# Swapping antibody residues against Cystatin Pr15a

The target was Cystatin Pr15a, from the assassin bug Platymeris rhadamanthus.

Target sequence: TPKVCAGCPVEVDPNREDIKKSLAHVMAAKNSPDELVRIIKASTQVVNGIKYKVVFEVKNPSTNQVKICKTAYVSRPWEYEGYNVLEFGCKA

Starting antibody Fv, with heavy and light variable domains: VH: QVQLVQSGAEVKKPGASVKVSCKASGYTSDNDLINWMRQAPGQGLEWMGWIFLDGLFITYADKFQGRVTFTLDTSISTAYMELSRLRSDDTAVYYCARQTVRTYPALAYWGQGTLVTVSS VL: DVVMTQSPLSLPVTLGQPASISCRSSQSLLDSKGNNRLHWYLQKPGQSPQLLIYLASKRASGVPDRFSGSGSGTDFTLKISRVEAEDVGVYYCMQNVQAKSTFGQGTKLEIK

Predicted starting complex, target first:
């Protein structure tokens, strides 16, 4: 379970399976053409649900362009399937 | 069709632990939750927490944090609730119930209950 | 935690007469999709609880139409238009708008 600390984000292991699984779902939902290279850092925050913030590196398989991306999304598995994406953006 | 079958009644001494099983037939989706409740004799229902059936998310009621553990064995479609450092006021009937996200975002399917008696 | 308060706690009713049970919450039960995440359960003597009403007003499968739910936000009501003998038991409201769910204290319905 997430650490109980109202309004406190917690940095987590970026290689944790729930981070990989949730980011993959978010990238698919955004129809990202890029391939994930690595997850740089991740945090979780207990809100009404779990808010994820993930910084990650991607590569476009067609152009080989590498970008650093950030996303924030919320999971409320008792309320809805998937993730409510709050932000998703990349910079080369 | 979902049915939840719980393990049989248990008698424990104070300080011991108990592990109650909840076997689900018709296990369907990683989007479902197994909730655990208890009901002391003559008292109301008390929510203890839930475990998401993909095993990645668990929530415990504050009262039980540190004493209760939820686990899954997906190979046999069974959820477990373990309560440690038992006290006499933990005597209760313990229930599991399945909560779905789409069809019934509520406790639609309940197990038959497991009486746990804690006595010295 | 969200506190759920039921009234009355004891409800003697004459067969065939209407009954009404109130449930109030300490916080709004509206979720991000606009649903009131308030549910009603009946526990008949010697049985596990069973779902009656979900999302404040929707009847679960097999629940007779004499049961209805209403309300929004923090104030909710369960009504039985004509009480039958099989309606005896304890009624609970429950919220799951947040990760942590809570039940009301229960209302014991009896035939007088």
């Amino acid at each position: 379970t997430p650490k109980v600390c109202a309004g406190c984000p917690v940095e987590v292991d970026p290689n944790r399976e729930d981070i990989k699984k949730s980011l993959a779902h978010v990238m698919a939902a955004k129809n990202s053409p890029d391939e994930l290279v690595r997850i740089i850092k991740a945090s979780t925050q207990v809100v009404n649900g779990i808010k994820y913030k993930v910084v990650f590196e991607v590569k476009n398989p067609s152009t080989n362009q590498v970008k650093i991306c950030k996303t924030a999304y919320v999971s409320r598995p008792w309320e809805y399937e998937g993730y409510n994406v709050l932000e998703f953006g990349c910079k080369a | 069709q979902v049915q939840l079958v719980q393990s049989g009644a248990e008698v424990k001494k104070p300080g011991a632990s108990v592990k109650v099983s909840c076997k689900a037939s018709g296990y369907t989706s990683d989007n479902d939750l197994i909730n655990w409740m208890r009901q002391a004799p003559g008292q109301g229902l008390e929510w203890m927490g839930w475990i998401f059936l993909d095993g990645l998310f668990i929530t415990y009621a504050d009262k039980f944090q540190g004493r209760v553990t939820f686990t899954l064995d997906t190979s046999i479609s069974t959820a477990y609730m373990e309560l440690s450092r038992l006290r006499s006021d933990d005597t209760a009937v313990y229930y599991c119930a399945r909560q779905t996200v789409r069809t019934y975002p509520a406790l639609a399917y309940w197990g038959q209950g497991t009486l746990v008696t804690v006595s010295s | 935690d969200v506190v759920m308060t039921q009234s009355p706690l004891s409800l003697p009713v004459t067969l065939g007469q209407p009954a009404s049970i109130s449930c109030r919450s300490s916080q709004s039960l509206l979720d991000s999709k606009g649903n009131n995440r308030l549910h009603w359960y009946l526990q008949k003597p010697g049985q596990s609880p069973q779902l009656l009403i979900y999302l404040a007003s929707k009847r679960a499968s097999g629940v007779p139409d004499r049961f209805s739910g209403s309300g929004s936000g923090t104030d909710f009501t369960l009504k039985i238009s004509r009480v039958e003998a099989e309606d005896v038991g304890v009624y609970y409201c429950m919220q799951n708008v947040q990760a942590k769910s809570t039940f009301g204290q229960g209302t014991k319905l009896e035939i007088k």

The site comprised a loop running through R76, P77, W78, E79, Y80 and E81, a strand-and-loop stretch from V46 to I50 that included N48, and the helical residues E17, D18 and K21. Antibody residues are marked heavy or light throughout, and unmarked residues belong to the target. Numbering is sequential along each chain and follows no antibody scheme.

All structures and rankings here were computed predictions, with nothing measured at the bench. Each candidate was compared with the best design so far, the incumbent. The starting antibody could not be placed on the target with confidence.

## 1. Light K33T

Swapping light K33T into CDR-L1 ranked worse than the start. It traded a long, positive side chain for a short, neutral one, but neither design had a reliable placement, so contacts could not explain the drop.

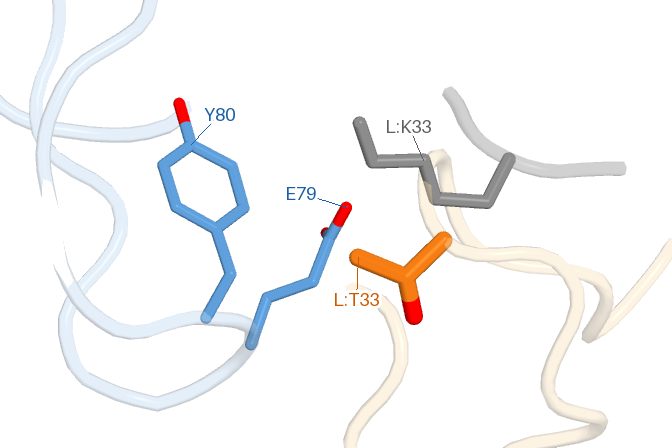
Light K33T is shown with target E79 and Y80, with the old side chain in gray, the new one in orange and target residues in blue. Only one of the repeated predictions is pictured each time, with dashes for its possible hydrogen bonds; a bond that most other predictions lack is treated as absent in the text.

## 2. Heavy P105S and light A99M

This candidate paired heavy P105S in CDR-H3 with light A99M in CDR-L3 and ranked about the same. Its position on the target remained uncertain, and neither swap was kept.

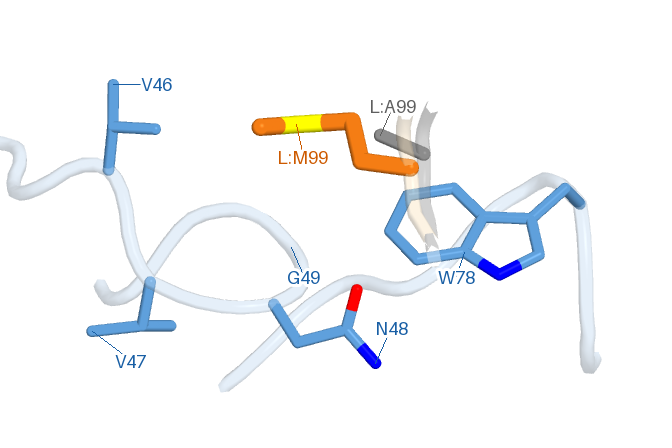
Light A99M is shown with target V46, V47, N48, G49 and W78.

## 3. Light D31N

With light D31N in CDR-L1, the design ranked slightly better and became the incumbent. It now had a defined placement, with light N31 resting against E79. Asparagine is close to aspartate in size but uncharged, so the swap plausibly eased repulsion from that glutamate.

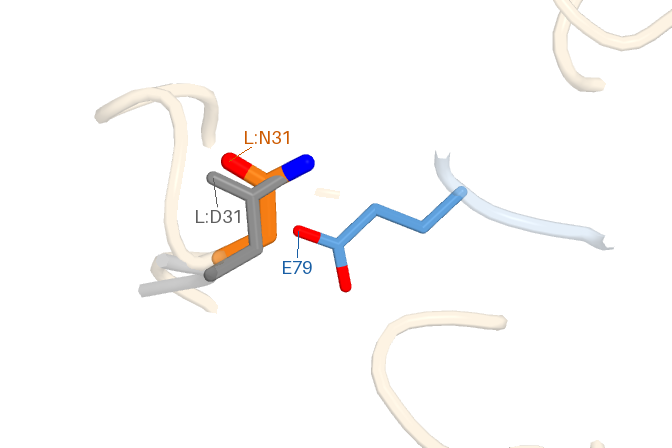
Light D31N is shown with target E79.

## 4. Light A99Q

Light A99Q in CDR-L3 ranked worse and was dropped. The alanine had touched W78 and made a backbone hydrogen bond to N48, whereas glutamine left the antibody without a dependable placement. A longer, polar side chain may have been a poor neighbor for the tryptophan ring.

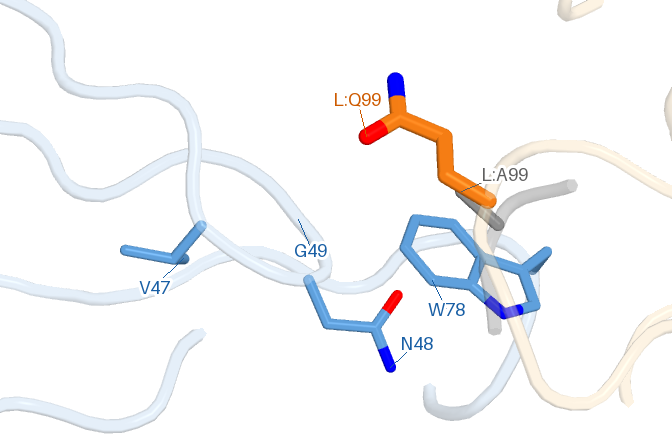
Light A99Q is shown with target V47, N48, G49 and W78.

## 5. Heavy F52K

The candidate carrying heavy F52K in CDR-H2 ranked far better and took over as incumbent. Phenylalanine had lain against P77 and W78, while lysine met only P77. Nearby, heavy W50 gained contact with P77, and heavy L56 reached E17 and D18 on the helix. Backbone hydrogen bonds were lost from light N96 to W78 and from light V97 and light A99 to N48.

Replacing a rigid ring with a flexible chain may have let CDR-H2 settle across both loop and helix. Positive charge might also have suited this acidic site, although the lysine showed no salt bridge.

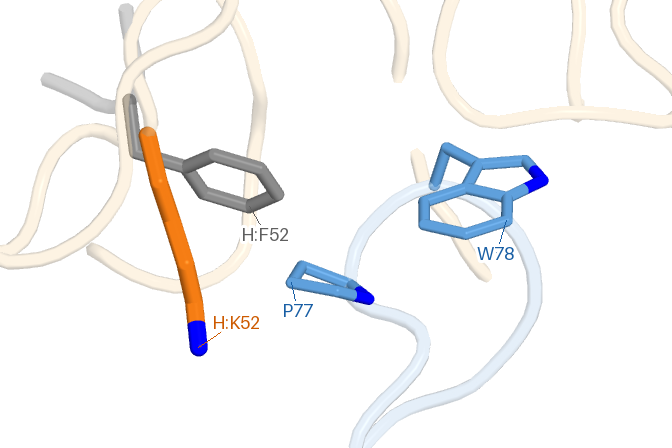
Heavy F52K is shown with target P77 and W78.

## 6. Light Q98T

Light Q98T in CDR-L3 left the ranking essentially unchanged, so the incumbent stayed. Both residues hydrogen bonded to W78 through the backbone, which probably explained the tolerance. Heavy L33 replaced heavy K52 against P77, heavy L56 exchanged D18 for K21, and light K33 lost Y80.

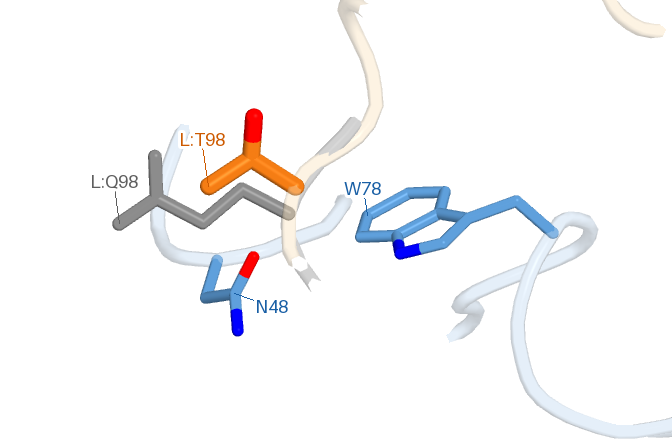
Light Q98T is shown with target N48 and W78.

## 7. Heavy V101H

Heavy V101H in CDR-H3 ranked about level with the incumbent and was not kept. Histidine preserved valine's contacts with Y80 and E81, reached W78 and E79, and hydrogen bonded to the P77 backbone. Among other shifts, heavy R102 lost its packing against E81 and heavy K52 left P77, perhaps offsetting those additions.

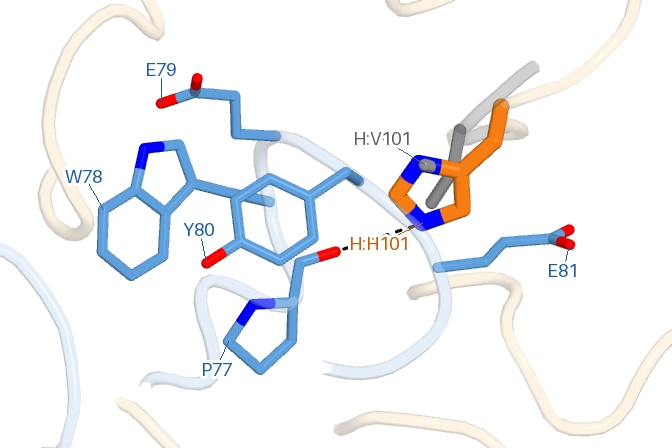
Heavy V101H is shown with target P77, W78, E79, Y80 and E81.

## 8. Light S32Y

Light S32Y in CDR-L1 ranked about the same, leaving the incumbent in place. Serine's hydrogen bond to E79 gave way to tyrosine packing against E79 and Y80, with mixed gains and losses in CDR-H2. The exchange appeared roughly even.

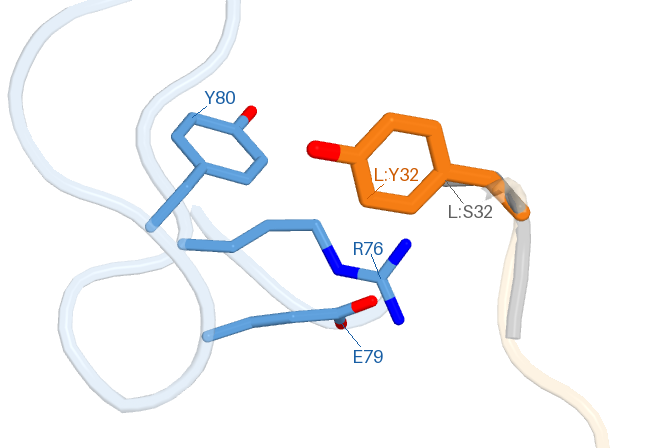
Light S32Y is shown with target R76, E79 and Y80.

## 9. Heavy V101K

With heavy V101K, the candidate ranked worse and was set aside. Lysine still touched Y80 and E81 and added a hydrogen bond to the P77 backbone, but formed no salt bridge. Heavy R102 stopped packing against E81, heavy W50 lost W78 and heavy F57 lost S75. A long, positive side chain may have disturbed the adjacent arginine.

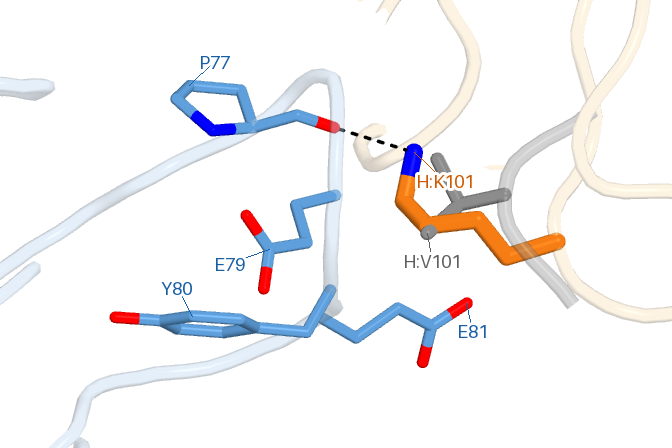
Heavy V101K is shown with target P77, E79, Y80 and E81.

## 10. Heavy L56I and light A99P

Together, heavy L56I and light A99P ranked far worse, and both were discarded. The CDR-H2 leucine had spanned E17 and D18, whereas isoleucine reached only D18. Proline kept alanine's contact with W78, while heavy W50 lost P77 and heavy R102 no longer lay against E81. Altered branching beside the helix or a stiffer CDR-L3 could have contributed, but this candidate could not separate them.

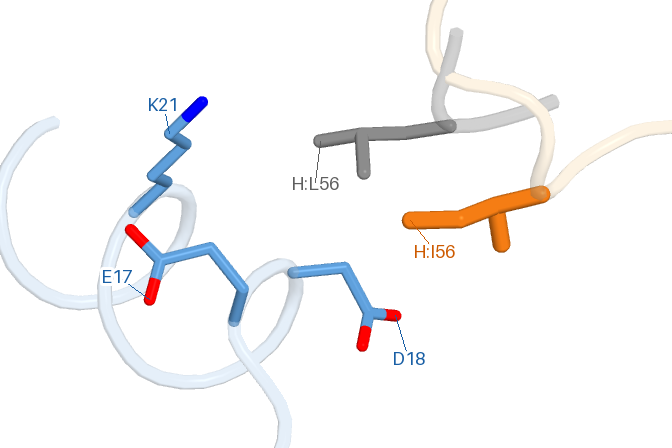
Heavy L56I is shown with target E17, D18 and K21.

## 11. Light Q98Y

The ranking hardly moved with light Q98Y, which was not carried forward. Tyrosine leaned on N48, and the position's backbone hydrogen bond to W78 disappeared, as did the bond from light S32 to E79. The new packing may have compensated.

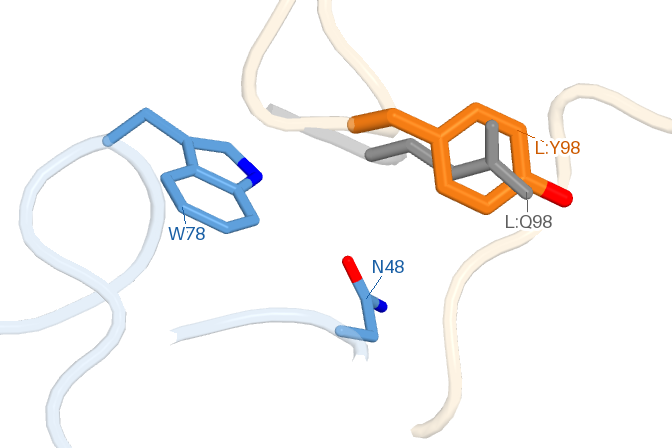
Light Q98Y is shown with target N48 and W78.

## 12. Light A99P

On its own, light A99P ranked worse and was rejected. Contact with W78 persisted and heavy F57 gained I50, so the contacts did not explain the result. Proline restricts the backbone and lacks an amide hydrogen, either of which could have mattered. The larger drop in candidate 10 suggested that heavy L56I had added a cost there.

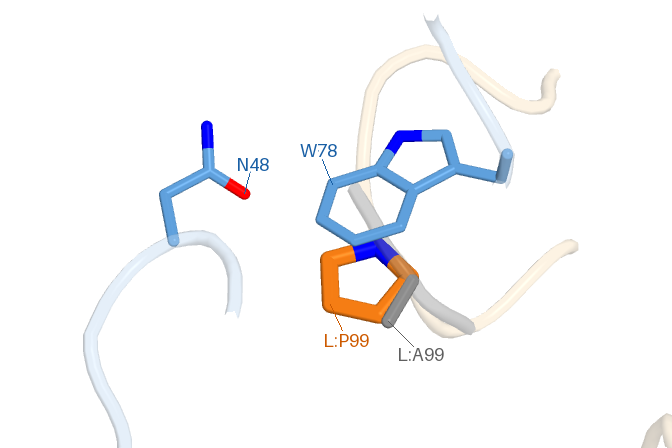
Light A99P is shown with target N48 and W78.

## 13. Heavy V101D

Heavy V101D ranked worse, and the incumbent held. Aspartate hydrogen bonded to the E81 backbone but lost valine's contact with Y80 and put a negative charge near E81. Heavy R102 also lost its packing there. Repulsion between the two acids was a likely contributor.

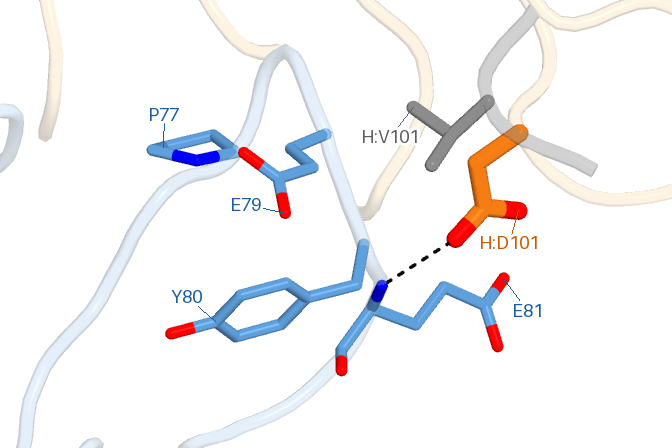
Heavy V101D is shown with target P77, E79, Y80 and E81.

## 14. Light A60F and light A99M

The combination of light A60F and light A99M ranked slightly better and became the incumbent. Light position 60, in CDR-L2, had no consistent target contact before or after. Methionine kept alanine's packing against W78, and backbone hydrogen bonds returned from light position 99 to N48 and from light N96 to W78.

A flexible, nonpolar side chain plausibly suited the tryptophan, though neither swap could be credited alone. Light A99M had also appeared in candidate 2 without benefit, with a different partner swap and before the antibody had a defined placement.

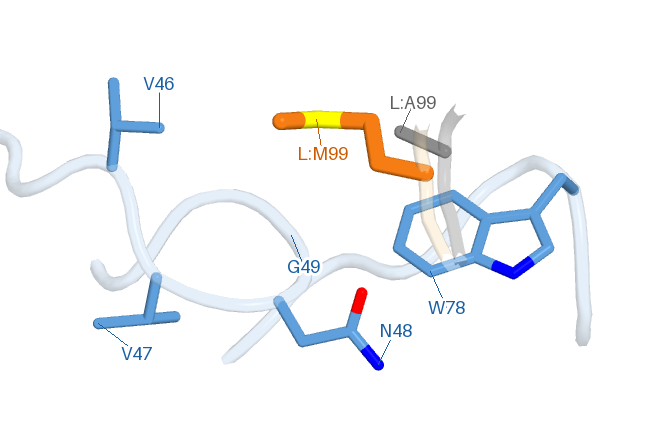
Light A99M is shown with target V46, V47, N48, G49 and W78.

## 15. Light V97W

Light V97W in CDR-L3 ranked worse than the new incumbent and was dropped. The backbone hydrogen bond to W78 survived, another formed to R76, and light R37 reached E79. However, heavy W50 lost P77, suggesting that the bulky ring shifted how the target loop sat between the chains.

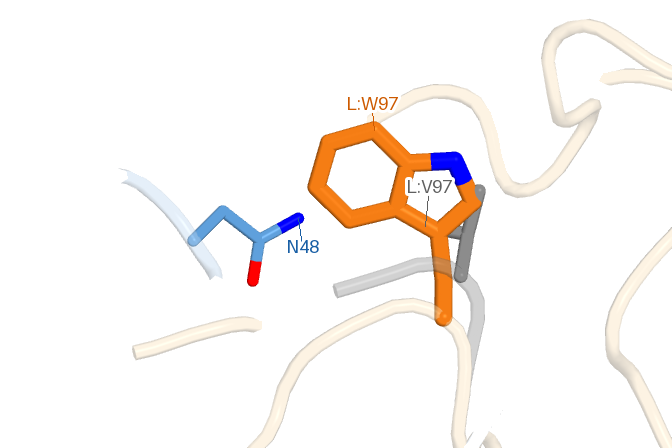
Light V97W is shown with target N48.

## 16. Heavy D30T and heavy V101N

A candidate combining heavy D30T and heavy V101N ranked worse, so neither was retained. Heavy position 30, in CDR-H1, made no lasting target contact in either form. Asparagine gave up valine's contacts with Y80 and E81 for W78 packing and a hydrogen bond to the P77 backbone. Heavy D32 came near the like-charged E81, and light N96 lost its bond to W78. These changes may have hurt, but neither swap was tested alone.

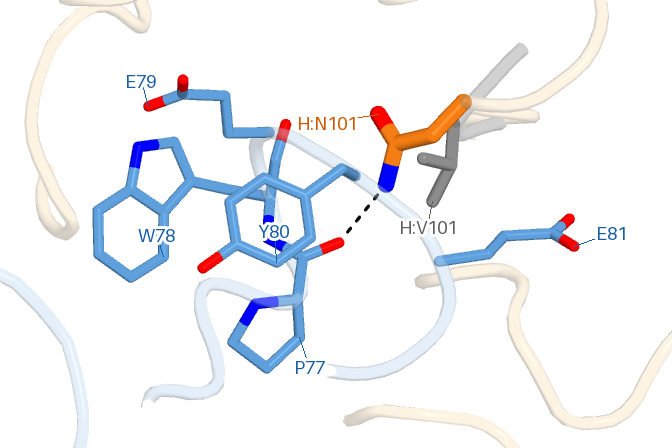
Heavy V101N is shown with target P77, W78, E79, Y80 and E81.

## 17. Heavy L33M

Heavy L33M in CDR-H1 ranked worse and was not adopted. Methionine touched P77 as well as leucine's partner W78, but heavy W50 lost P77 and light N96 lost its backbone bond to W78. The longer side chain may have intruded on its neighbors.

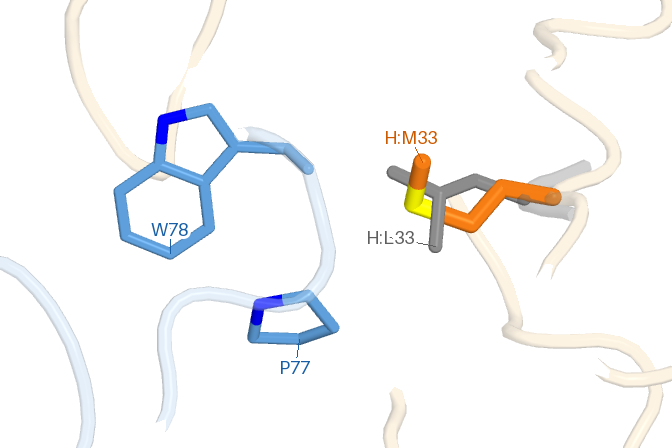
Heavy L33M is shown with target P77 and W78.

## The final design

Candidate 14 was the best overall, carrying heavy F52K, light D31N, light A60F and light A99M. It ranked far better than the start, and its interface was predicted with moderate confidence.

Final sequence: VH: QVQLVQSGAEVKKPGASVKVSCKASGYTSDNDLINWMRQAPGQGLEWMGWIKLDGLFITYADKFQGRVTFTLDTSISTAYMELSRLRSDDTAVYYCARQTVRTYPALAYWGQGTLVTVSS VL: DVVMTQSPLSLPVTLGQPASISCRSSQSLLNSKGNNRLHWYLQKPGQSPQLLIYLASKRFSGVPDRFSGSGSGTDFTLKISRVEAEDVGVYYCMQNVQMKSTFGQGTKLEIK

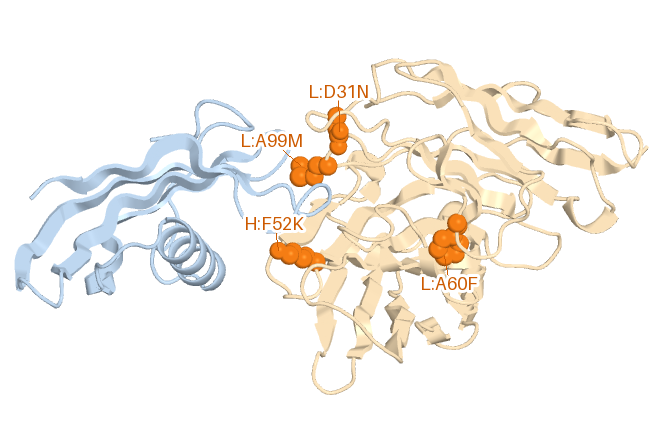
The whole final complex is shown with the target in pale blue, the antibody in pale orange and side chains that differ from the start as orange spheres.

## What this target wanted from a binder

The predictions favored gripping the loop from P77 to E81 with both chains. P77 and W78 drew mostly nonpolar partners: heavy L33, heavy W50, heavy F57 and light M99. Lysine was strongly preferred to phenylalanine at heavy position 52, and leucine at heavy position 56 extended the interface to the helix. Light positions 96 to 98 held W78 through backbone hydrogen bonds, light R37 bonded to the W78 backbone, and light M99 made a backbone bond to N48.

Around the glutamates, the favored partners were neutral or positive. Light N31 and light S32 met E79, while heavy N31 hydrogen bonded to E81 and heavy R102 formed a salt bridge with it. Light K33 and the compact heavy V101 rested against Y80. There was room for tyrosine at light position 32, threonine or tyrosine at light position 98, and histidine at heavy position 101, though without gain.

The predictions disfavored acids close to E79 or E81, either charge at heavy position 101, proline or glutamine at light position 99, tryptophan at light position 97 and methionine at heavy position 33. Extra contacts at a swapped residue often brought no benefit when its neighbors lost theirs.